The target was the uncharacterized FAD-binding protein C1783.01 from Schizosaccharomyces pombe.

Target sequence: YGIFAAPILDVRVLTNPGAVKRTYNLCLDISKYPLLEGKDWKIGGSFGIMPPNSDAEVLHLAHLLKIPQHELYVTKVLRTNGGRWPTIWGEDKPRCLYTSLYHIFKWCSDFISKPPTKSLIRLLAEHTLNPVEKSVLLALSDFRQDESYCRICTQSCVTLPDILEAFPSCHPPVDHLISALPQLMPRWYSISNDPSLANKRLEMAFTVQEYHSPNGQSRTGICTGFLEDLALAFLKARHDGSLANKKFTVPMFRGVQQNPFAK

Starting antibody Fv, numbered sequentially along each chain: VH: EVQLVQSGAEVKKPGESLRISCKGSGYSFTDYWMHWVRQAPGQGLEWMGIIYPGDSQTGYNQKFKGRVTISADKSISTAYLQWSSLKASDTAMYYCARLGRDYFRYSEPFDYWGQGTLVTVSS VL: AIQLTQSPSSLSASVGDRVTITCSATSSVRHMHWYLQKPGQSPQLLIYDASNRATGVPDRFSGSGSGTDFTLKISRVEAEDVGVYYCQQYSSYPLTFGQGTKVEIK

This is the structural model for those sequences.
Amino acid sequence: YGIFAAPILDVRVLTNPGAVKRTYNLCLDISKYPLLEGKDWKIGGSFGIMPPNSDAEVLHLAHLLKIPQHELYVTKVLRTNGGRWPTIWGEDKPRCLYTSLYHIFKWCSDFISKPPTKSLIRLLAEHTLNPVEKSVLLALSDFRQDESYCRICTQSCVTLPDILEAFPSCHPPVDHLISALPQLMPRWYSISNDPSLANKRLEMAFTVQEYHSPNGQSRTGICTGFLEDLALAFLKARHDGSLANKKFTVPMFRGVQQNPFAK
Amino acid sequence: EVQLVQSGAEVKKPGESLRISCKGSGYSFTDYWMHWVRQAPGQGLEWMGIIYPGDSQTGYNQKFKGRVTISADKSISTAYLQWSSLKASDTAMYYCARLGRDYFRYSEPFDYWGQGTLVTVSS
Amino acid sequence: AIQLTQSPSSLSASVGDRVTITCSATSSVRHMHWYLQKPGQSPQLLIYDASNRATGVPDRFSGSGSGTDFTLKISRVEAEDVGVYYCQQYSSYPLTFGQGTKVEIK
Repeated sequence: YGIFAAPILDVRVLTNPGAVKRTYNLCLDISKYPLLEGKDWKIGGSFGIMPPNSDAEVLHLAHLLKIPQHELYVTKVLRTNGGRWPTIWGEDKPRCLYTSLYHIFKWCSDFISKPPTKSLIRLLAEHTLNPVEKSVLLALSDFRQDESYCRICTQSCVTLPDILEAFPSCHPPVDHLISALPQLMPRWYSISNDPSLANKRLEMAFTVQEYHSPNGQSRTGICTGFLEDLALAFLKARHDGSLANKKFTVPMFRGVQQNPFAK
Repeated sequence: EVQLVQSGAEVKKPGESLRISCKGSGYSFTDYWMHWVRQAPGQGLEWMGIIYPGDSQTGYNQKFKGRVTISADKSISTAYLQWSSLKASDTAMYYCARLGRDYFRYSEPFDYWGQGTLVTVSS
Repeated sequence: AIQLTQSPSSLSASVGDRVTITCSATSSVRHMHWYLQKPGQSPQLLIYDASNRATGVPDRFSGSGSGTDFTLKISRVEAEDVGVYYCQQYSSYPLTFGQGTKVEIK
């Protein structure tokens, strides 16, 4: 069963202005979501959300990789040479994919929620022109010690874009980069109501996950940031009286699903 | 049609300066890396460095760092290779080469080359 | 830097012969390309990423290999195939070429 685009029916802000945490309640319309008799939604059950990367993050990454805007959206042949793509598509076999770099970065690649692996940093070092920058990246990727990697990358919440900004002479081949990045994975949430009793409405609460970039900027987690952006846009549209002209949907699926990226 | 047209042959003496050019046409000049490759007489190919004309970012083979300057003028779609003080060992054919994007970064080969500029440095 | 060594350095072939050129790297290469420089001309792309023919390249040319060992083959050489063949790696800066293989046609 595929990913369902559930319309947002209502948003409530659950925390006071100025609170340490920001928590929201979403009410989703699941009336068109097919359910099996006797296996229906349960209070306290779970469901998955497939969060995309924001367009801002995708465009920023494309800029750092020197990908022209007109090339980002063009459908191209991506070759899965057996060993390159099986983690992204769940397949072991070589095949040709007809997609765009935009779709891969938007929906398939996780370049924000986790620091780059040492293996990815080694690839970056190999494609770095400035010798000083290259030596730093080699030290970060050194498998014989973890001190620099843990202090700089893990503890400081460093992302791939952060490394590309800090090391401007690093120009990796995009196809290697895509095959080295982890896949975007669903995020799991608890159902806070009984949708069978609530006229096929699903309620859930989420708290925005915050952290700080190496330069001190506030950042949010991929999924809770995506949900907050939708929630705030919904609230603004309701306040402005423009809600009827806009659609706000959450890509979701019922818990205990097969890998949604298979096929 | 993609074309890279280089400036004409040069005969120079040691210690003189020189700037040779490579004009790109038939494509978006600022969207492709431009490389410089040299070939000494009777010898093979040797990579010298790169420029991204969109932001003028450069990189050099360490062998040539400090010996040459790579630059570009995006308003006229032209890349340059420049020496402040030529040596006799700089006698070579110099090529500009574009890094391909037809395969959209799968392999990044040099898909188009200039015709070459022969630089002769002798007393 | 990754050094590339081609073998043979030169060869002489008759039209219709099978020609084999090898390229060995001092460390693993992710991207290997082949170029042909005909007499008096600029290099031209022949094979990219070890085995893919560039646009307009006849099917008598083929490439293979991975890791440190790569091969270019011409199944039935023609008079127009004369020139110097170069392998080139784009896996680690600085970029490097093989020393070249000169092919002459009898």

All structures and binding outcomes here were estimated by computation, and none was measured.

The first trial was heavy F104H, which was predicted to bind far less tightly than the starting design, the initial template. Heavy Phe104, in CDR-H3, had rested against target Lys76 and Leu101, whereas the histidine variant could not be placed reliably on the target. A smaller, more polar ring probably made a poor partner for leucine and the hydrocarbon stem of lysine.

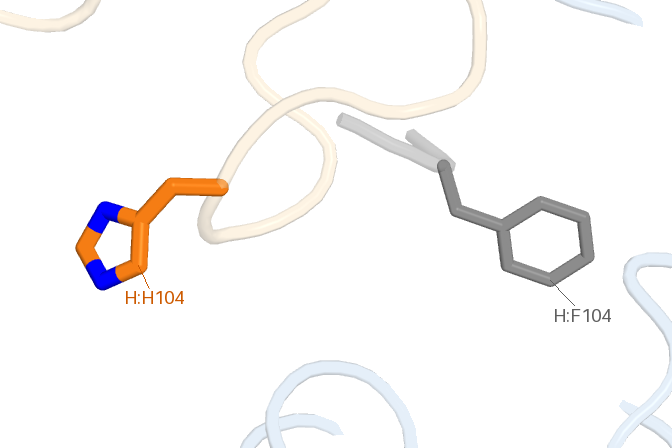
Heavy F104H is shown with the old binder laid onto the new pose, the old side chain gray and the new one orange; target residues, blue in close-ups, are too distant to be drawn here. In every panel, a dashed line is a polar contact in that particular model; the text counts only contacts that most of the models share.

In trial 2, the binder bearing heavy Y106I was modelled as engaging the target less tightly than the template. Heavy Tyr106, also in CDR-H3, had only grazed target Asp175, and with isoleucine no dependable binding geometry emerged. So marginal a contact did not explain the loss, although a beta-branched residue may have suited the loop's conformation badly.

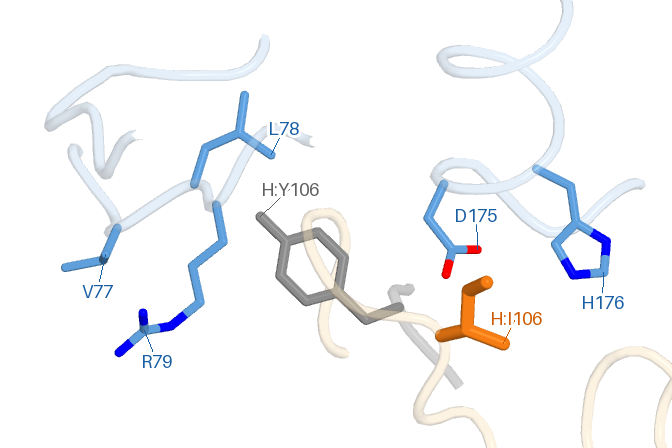
Heavy Y106I is shown with target Val77, Leu78, Arg79, Asp175 and His176.

Set against the template, heavy Y106N in trial 3 was a roughly equivalent binder by prediction. Asparagine brushed target Asp175 just as tyrosine had. Heavy Tyr103 gained packing against target Ile67, and heavy Phe104 against target Val77 and Ile178, while light Tyr93 came away from target His127. The aromatic ring at heavy 106 thus seemed dispensable, but the template stayed unchanged.

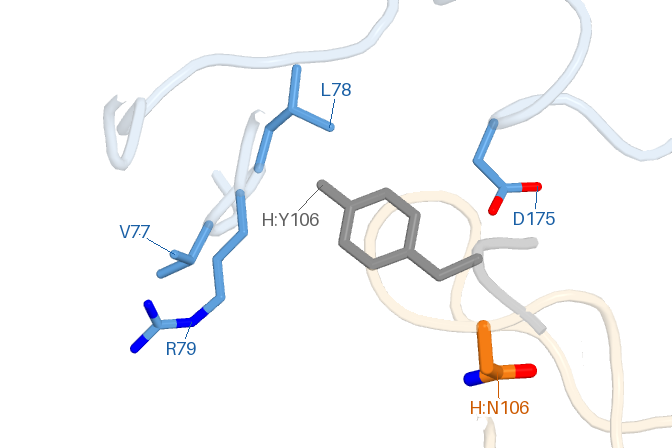
Heavy Y106N is shown with target Val77, Leu78, Arg79 and Asp175.

Heavy Y106G, in trial 4, appeared to improve predicted binding and became the template. In place of tyrosine's glancing contact, the glycine backbone hydrogen-bonded to target Asp175. Heavy Tyr103 settled against target Ile67 and heavy Phe104 against target Ile104, though heavy Arg101 left target Pro68. Glycine allows backbone angles that other residues resist, which may have let the loop approach the carboxylate.

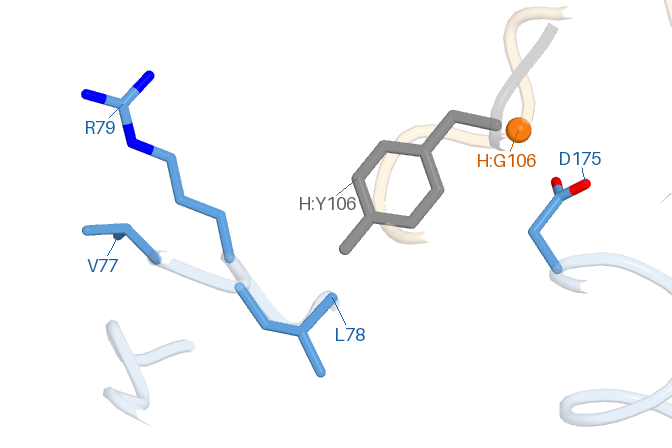
Heavy Y106G is shown with target Val77, Leu78, Arg79 and Asp175.

Once light H31Y was introduced in trial 5, computed binding became tighter, and this substitution was carried forward too. Light His31, in CDR-L1, had packed against and hydrogen-bonded to target His176. Tyrosine spread across target Pro173, Asp175 and His176, with hydrogen bonds to Asp175 and the His176 backbone, and light Ser92 gained a bond to target Glu126. The longer, hydroxyl-tipped side chain plausibly suited a patch offering both packing surface and polar partners.

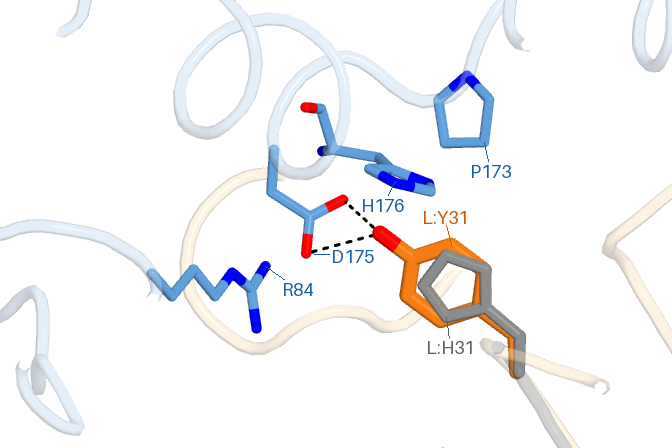
Light H31Y is shown with target Arg84, Pro173, Asp175 and His176.

With heavy G106H installed for trial 6, the binder was expected to be about equal to the template, so glycine stayed. Histidine lay against target Asp175 and replaced glycine's backbone hydrogen bond with a bond of its own. Heavy Glu108 gained packing on target Pro173 as light Tyr90 lost it, but also came near the like charge of target Asp175. Since histidine matched glycine, bonding to Asp175 seemed a better explanation for this position's preferences than small size alone.

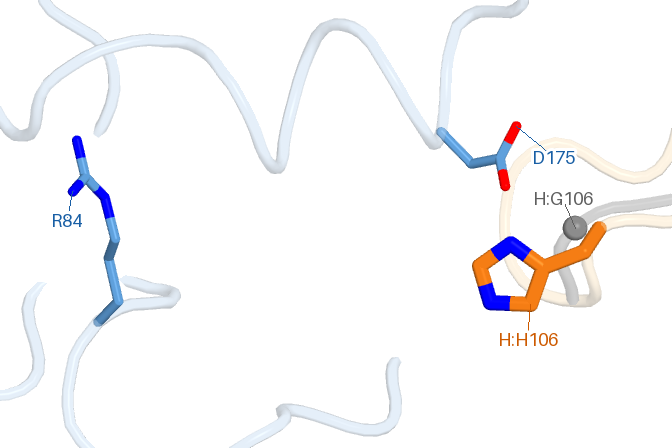
Heavy G106H is shown with target Arg84 and Asp175.

Taken alone, heavy G59I in trial 7 was predicted to bind far less tightly than the template. Heavy Gly59, in CDR-H2, had been just within reach of target Leu129, and the isoleucine variant gave no trustworthy complex. Adding a hydrophobic group beside a leucine can pay off, but here there may have been no room, or the loop may have needed glycine's flexibility.

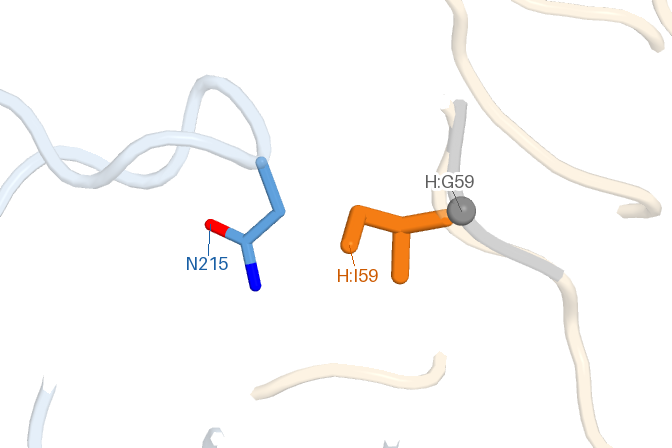
Heavy G59I is shown with target Asn215, the old binder laid onto the new pose.

In trial 8, the binder carrying heavy E108W was computed to engage the target about as tightly as the template, and it was not kept. Heavy Glu108, in CDR-H3, had scarcely reached target Pro173, whereas tryptophan packed against it. Other packing shifted both ways: heavy Trp33 met target Leu129, for example, while heavy Gln62 left target Pro131 and light Tyr90 left target Pro173. Covering the proline with a ring was apparently not enough.

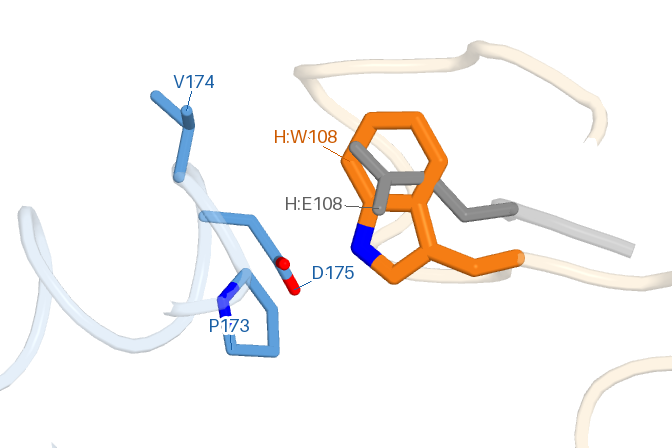
Heavy E108W is shown with target Pro173, Val174 and Asp175.

Heavy E108Y, in trial 9, was a stronger predicted binder than the template and replaced it. Tyrosine likewise covered target Pro173, but it also hydrogen-bonded to target Asp175 and the backbone of Val174. Heavy Arg101 exchanged its bond to the target Lys66 backbone for a salt bridge with target Glu71. The comparison with tryptophan suggested that the added polar contacts mattered, since both aromatics removed a negative charge near Asp175.

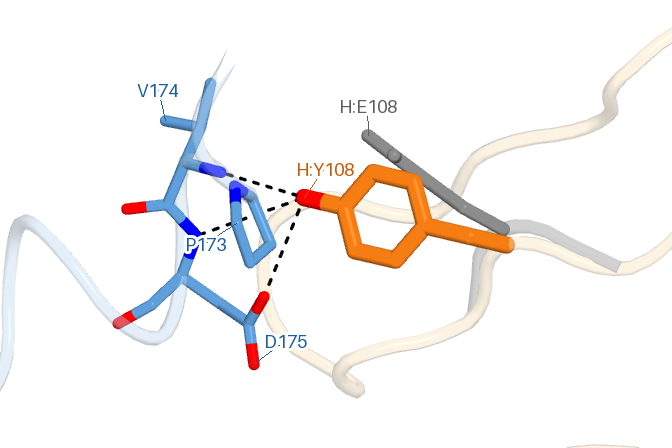
Heavy E108Y is shown with target Pro173, Val174 and Asp175.

Heavy Y103H, in trial 10, probably impaired modelled binding and was dropped. Heavy Tyr103 had lain against the hydrophobic target residues Ile67, Leu101 and Val174. Histidine lost Ile67 but kept the others, adding a hydrogen bond to target Glu71 and a backbone-to-backbone bond with target Asp175. Meanwhile, heavy Tyr108 lost its bond to Asp175 and light Ser91 its bond to target His127. The new polar contacts may not have repaid those losses.

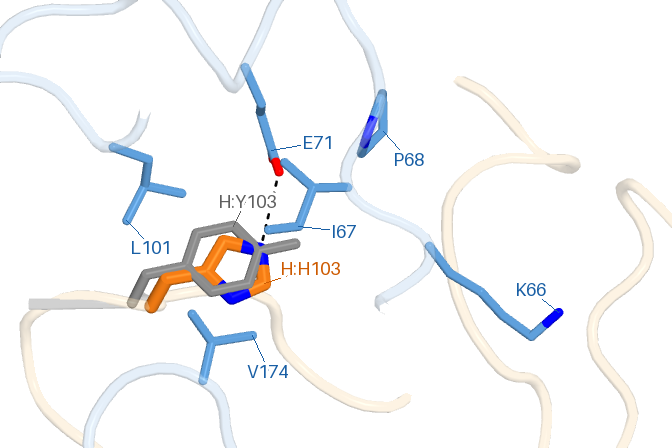
Heavy Y103H is shown with target Lys66, Ile67, Pro68, Glu71, Leu101 and Val174.

After light S92E went in for trial 11, predicted binding was neither clearly tighter nor weaker, and serine was retained. Light Ser92, in CDR-L3, had touched and hydrogen-bonded to target Glu126. Glutamate kept the packing, lost that bond and formed a salt bridge with target Lys134, while heavy Tyr108 lost its bond to target Asp175. The gains and losses seemed to cancel.

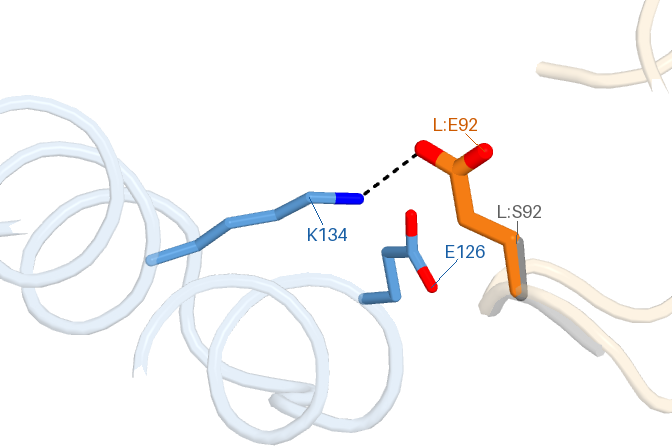
Light S92E is shown with target Glu126 and Lys134.

With heavy Q57E in place, trial 12 gave an equivalent binder in the calculations, leaving the template as it was. Heavy Gln57, in CDR-H2, had hydrogen-bonded to target Lys66, His171 and the Pro168 backbone. Glutamate made a salt bridge with Lys66 and still bonded to His171, but gave up Pro168. The bond from heavy Tyr108 to target Asp175 also disappeared, perhaps helping to offset the new charge pairing.

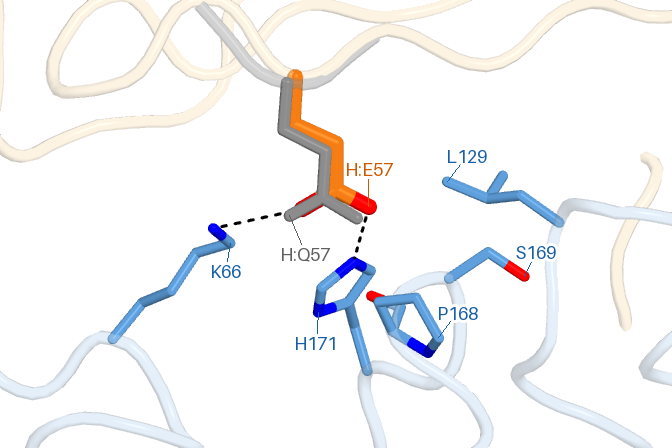
Heavy Q57E is shown with target Lys66, Leu129, Pro168, Ser169 and His171.

Heavy Q57D, in trial 13, was predicted to bind more tightly than the template and took its place. Like glutamate, aspartate gave up glutamine's bond to target Pro168, formed a salt bridge with target Lys66 and bonded to target His171. It also packed against Lys66, whose backbone gained a hydrogen bond from heavy Tyr52, and heavy Tyr108 kept its bond to target Asp175. As the two acids carry the same charge, the shorter side chain presumably fitted better.

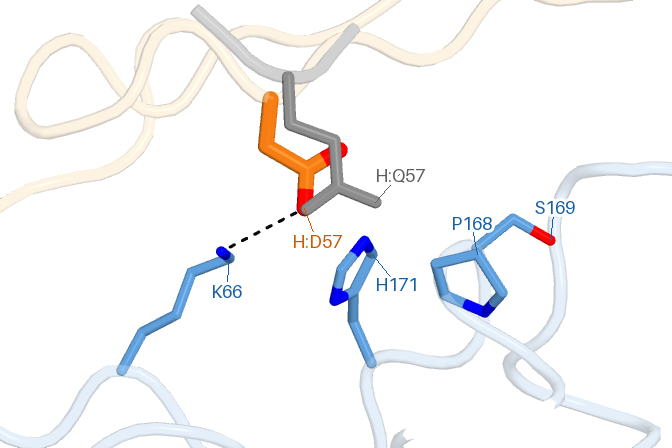
Heavy Q57D is shown with target Lys66, Pro168, Ser169 and His171.

In trial 14, the binder bearing heavy D57W was modelled as engaging the target far less tightly than the template. The substitution removed the carboxylate that had held target Lys66 and His171, and no convincing bound arrangement was found. Lost charge alone seemed an unlikely cause, because neutral glutamine had been tolerated. More likely, the bulky indole did not fit this polar site.

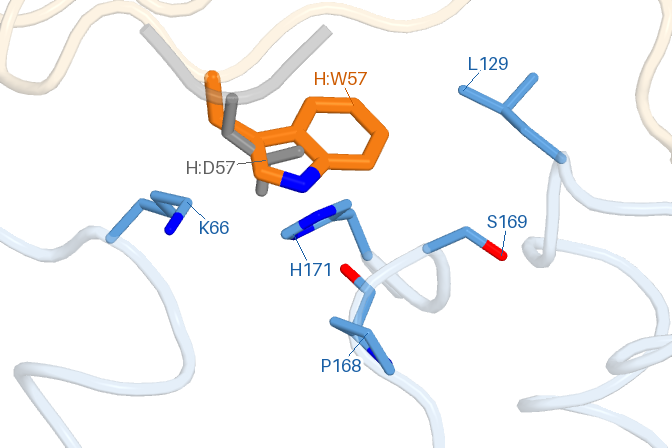
Heavy D57W is shown with target Lys66, Leu129, Pro168, Ser169 and His171.

Compared with the template, heavy D55Q in trial 15 was a weaker predicted binder. Heavy Asp55, also in CDR-H2, had formed its own salt bridge with target Lys66. Glutamine lay against that lysine and hydrogen-bonded to it and to target His63, but heavy Tyr52 lost its bond to the Lys66 backbone and heavy Asp57 its bond to target His171. Neutral hydrogen bonds apparently could not replace the charge pair and the network around it.

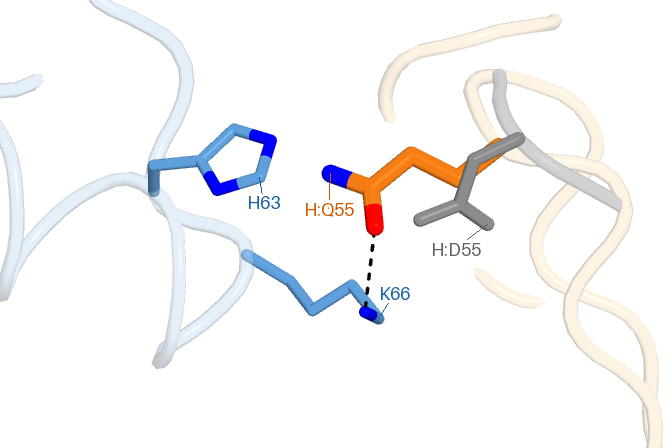
Heavy D55Q is shown with target His63 and Lys66.

Heavy F104I, in trial 16, appeared to have little effect on computed binding, and phenylalanine remained. In this template heavy Phe104 contacted target Lys76, Leu78, Thr99, Ser100, Leu101 and Ile104. Isoleucine kept all but Thr99 and Ile104, while heavy Arg101 gained packing on target Glu71 and heavy Tyr103 a backbone bond to target Asp175. Alongside the histidine result, albeit from an earlier template, this suggested that hydrophobicity mattered more here than aromaticity.

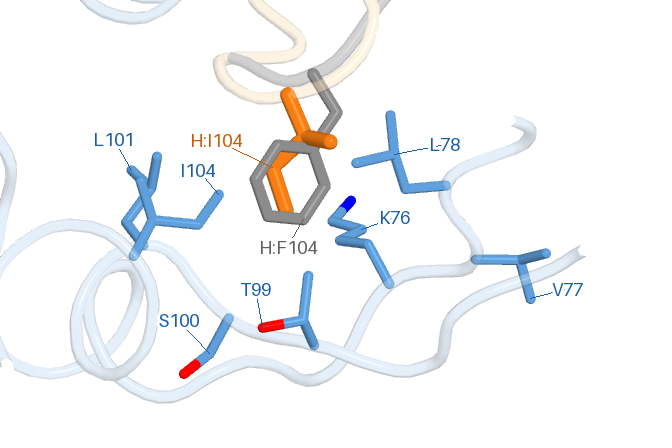
Heavy F104I is shown with target Lys76, Val77, Leu78, Thr99, Ser100, Leu101 and Ile104.

The best design of the series carried heavy Q57D+Y106G+E108Y and light H31Y. It was predicted to bind far better than the start, and its interface was modelled with confidence.

Final sequence: VH: EVQLVQSGAEVKKPGESLRISCKGSGYSFTDYWMHWVRQAPGQGLEWMGIIYPGDSDTGYNQKFKGRVTISADKSISTAYLQWSSLKASDTAMYYCARLGRDYFRGSYPFDYWGQGTLVTVSS VL: AIQLTQSPSSLSASVGDRVTITCSATSSVRYMHWYLQKPGQSPQLLIYDASNRATGVPDRFSGSGSGTDFTLKISRVEAEDVGVYYCQQYSSYPLTFGQGTKVEIK

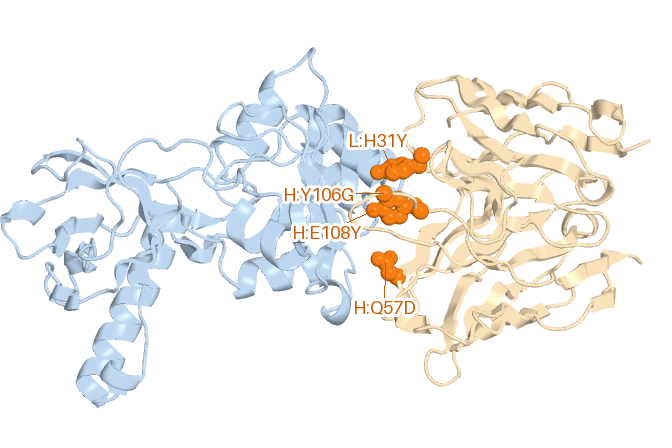
The whole final complex is shown with the target pale blue, the binder pale orange and the side chains that differ from the start as orange spheres.

Overall, the predictions favored short acidic side chains at heavy 55 and 57 around target Lys66, with heavy Trp33 and Tyr52 packed alongside. In CDR-H3 they favored a hydrophobic residue, phenylalanine or isoleucine, at heavy 104 against target Leu78 and Leu101, and probably tyrosine over histidine at heavy 103. Around target Pro173 and Asp175, they preferred tyrosines at heavy 108 and light 31, which could both pack and hydrogen-bond. Glycine or histidine did best at heavy 106, although glycine's bond to Asp175 was absent from the final model. Light residues 90 to 93 held the target's Glu126, His127, Leu129 and Lys134, with serine or glutamate acceptable at light 92.

The substitutions to avoid, by these predictions, were histidine at heavy 104, isoleucine at heavy 59 or 106, tryptophan at heavy 57 and glutamine at heavy 55. An extra salt bridge or a larger ring did not by itself improve predicted binding, so each new contact had to be weighed against those lost around it.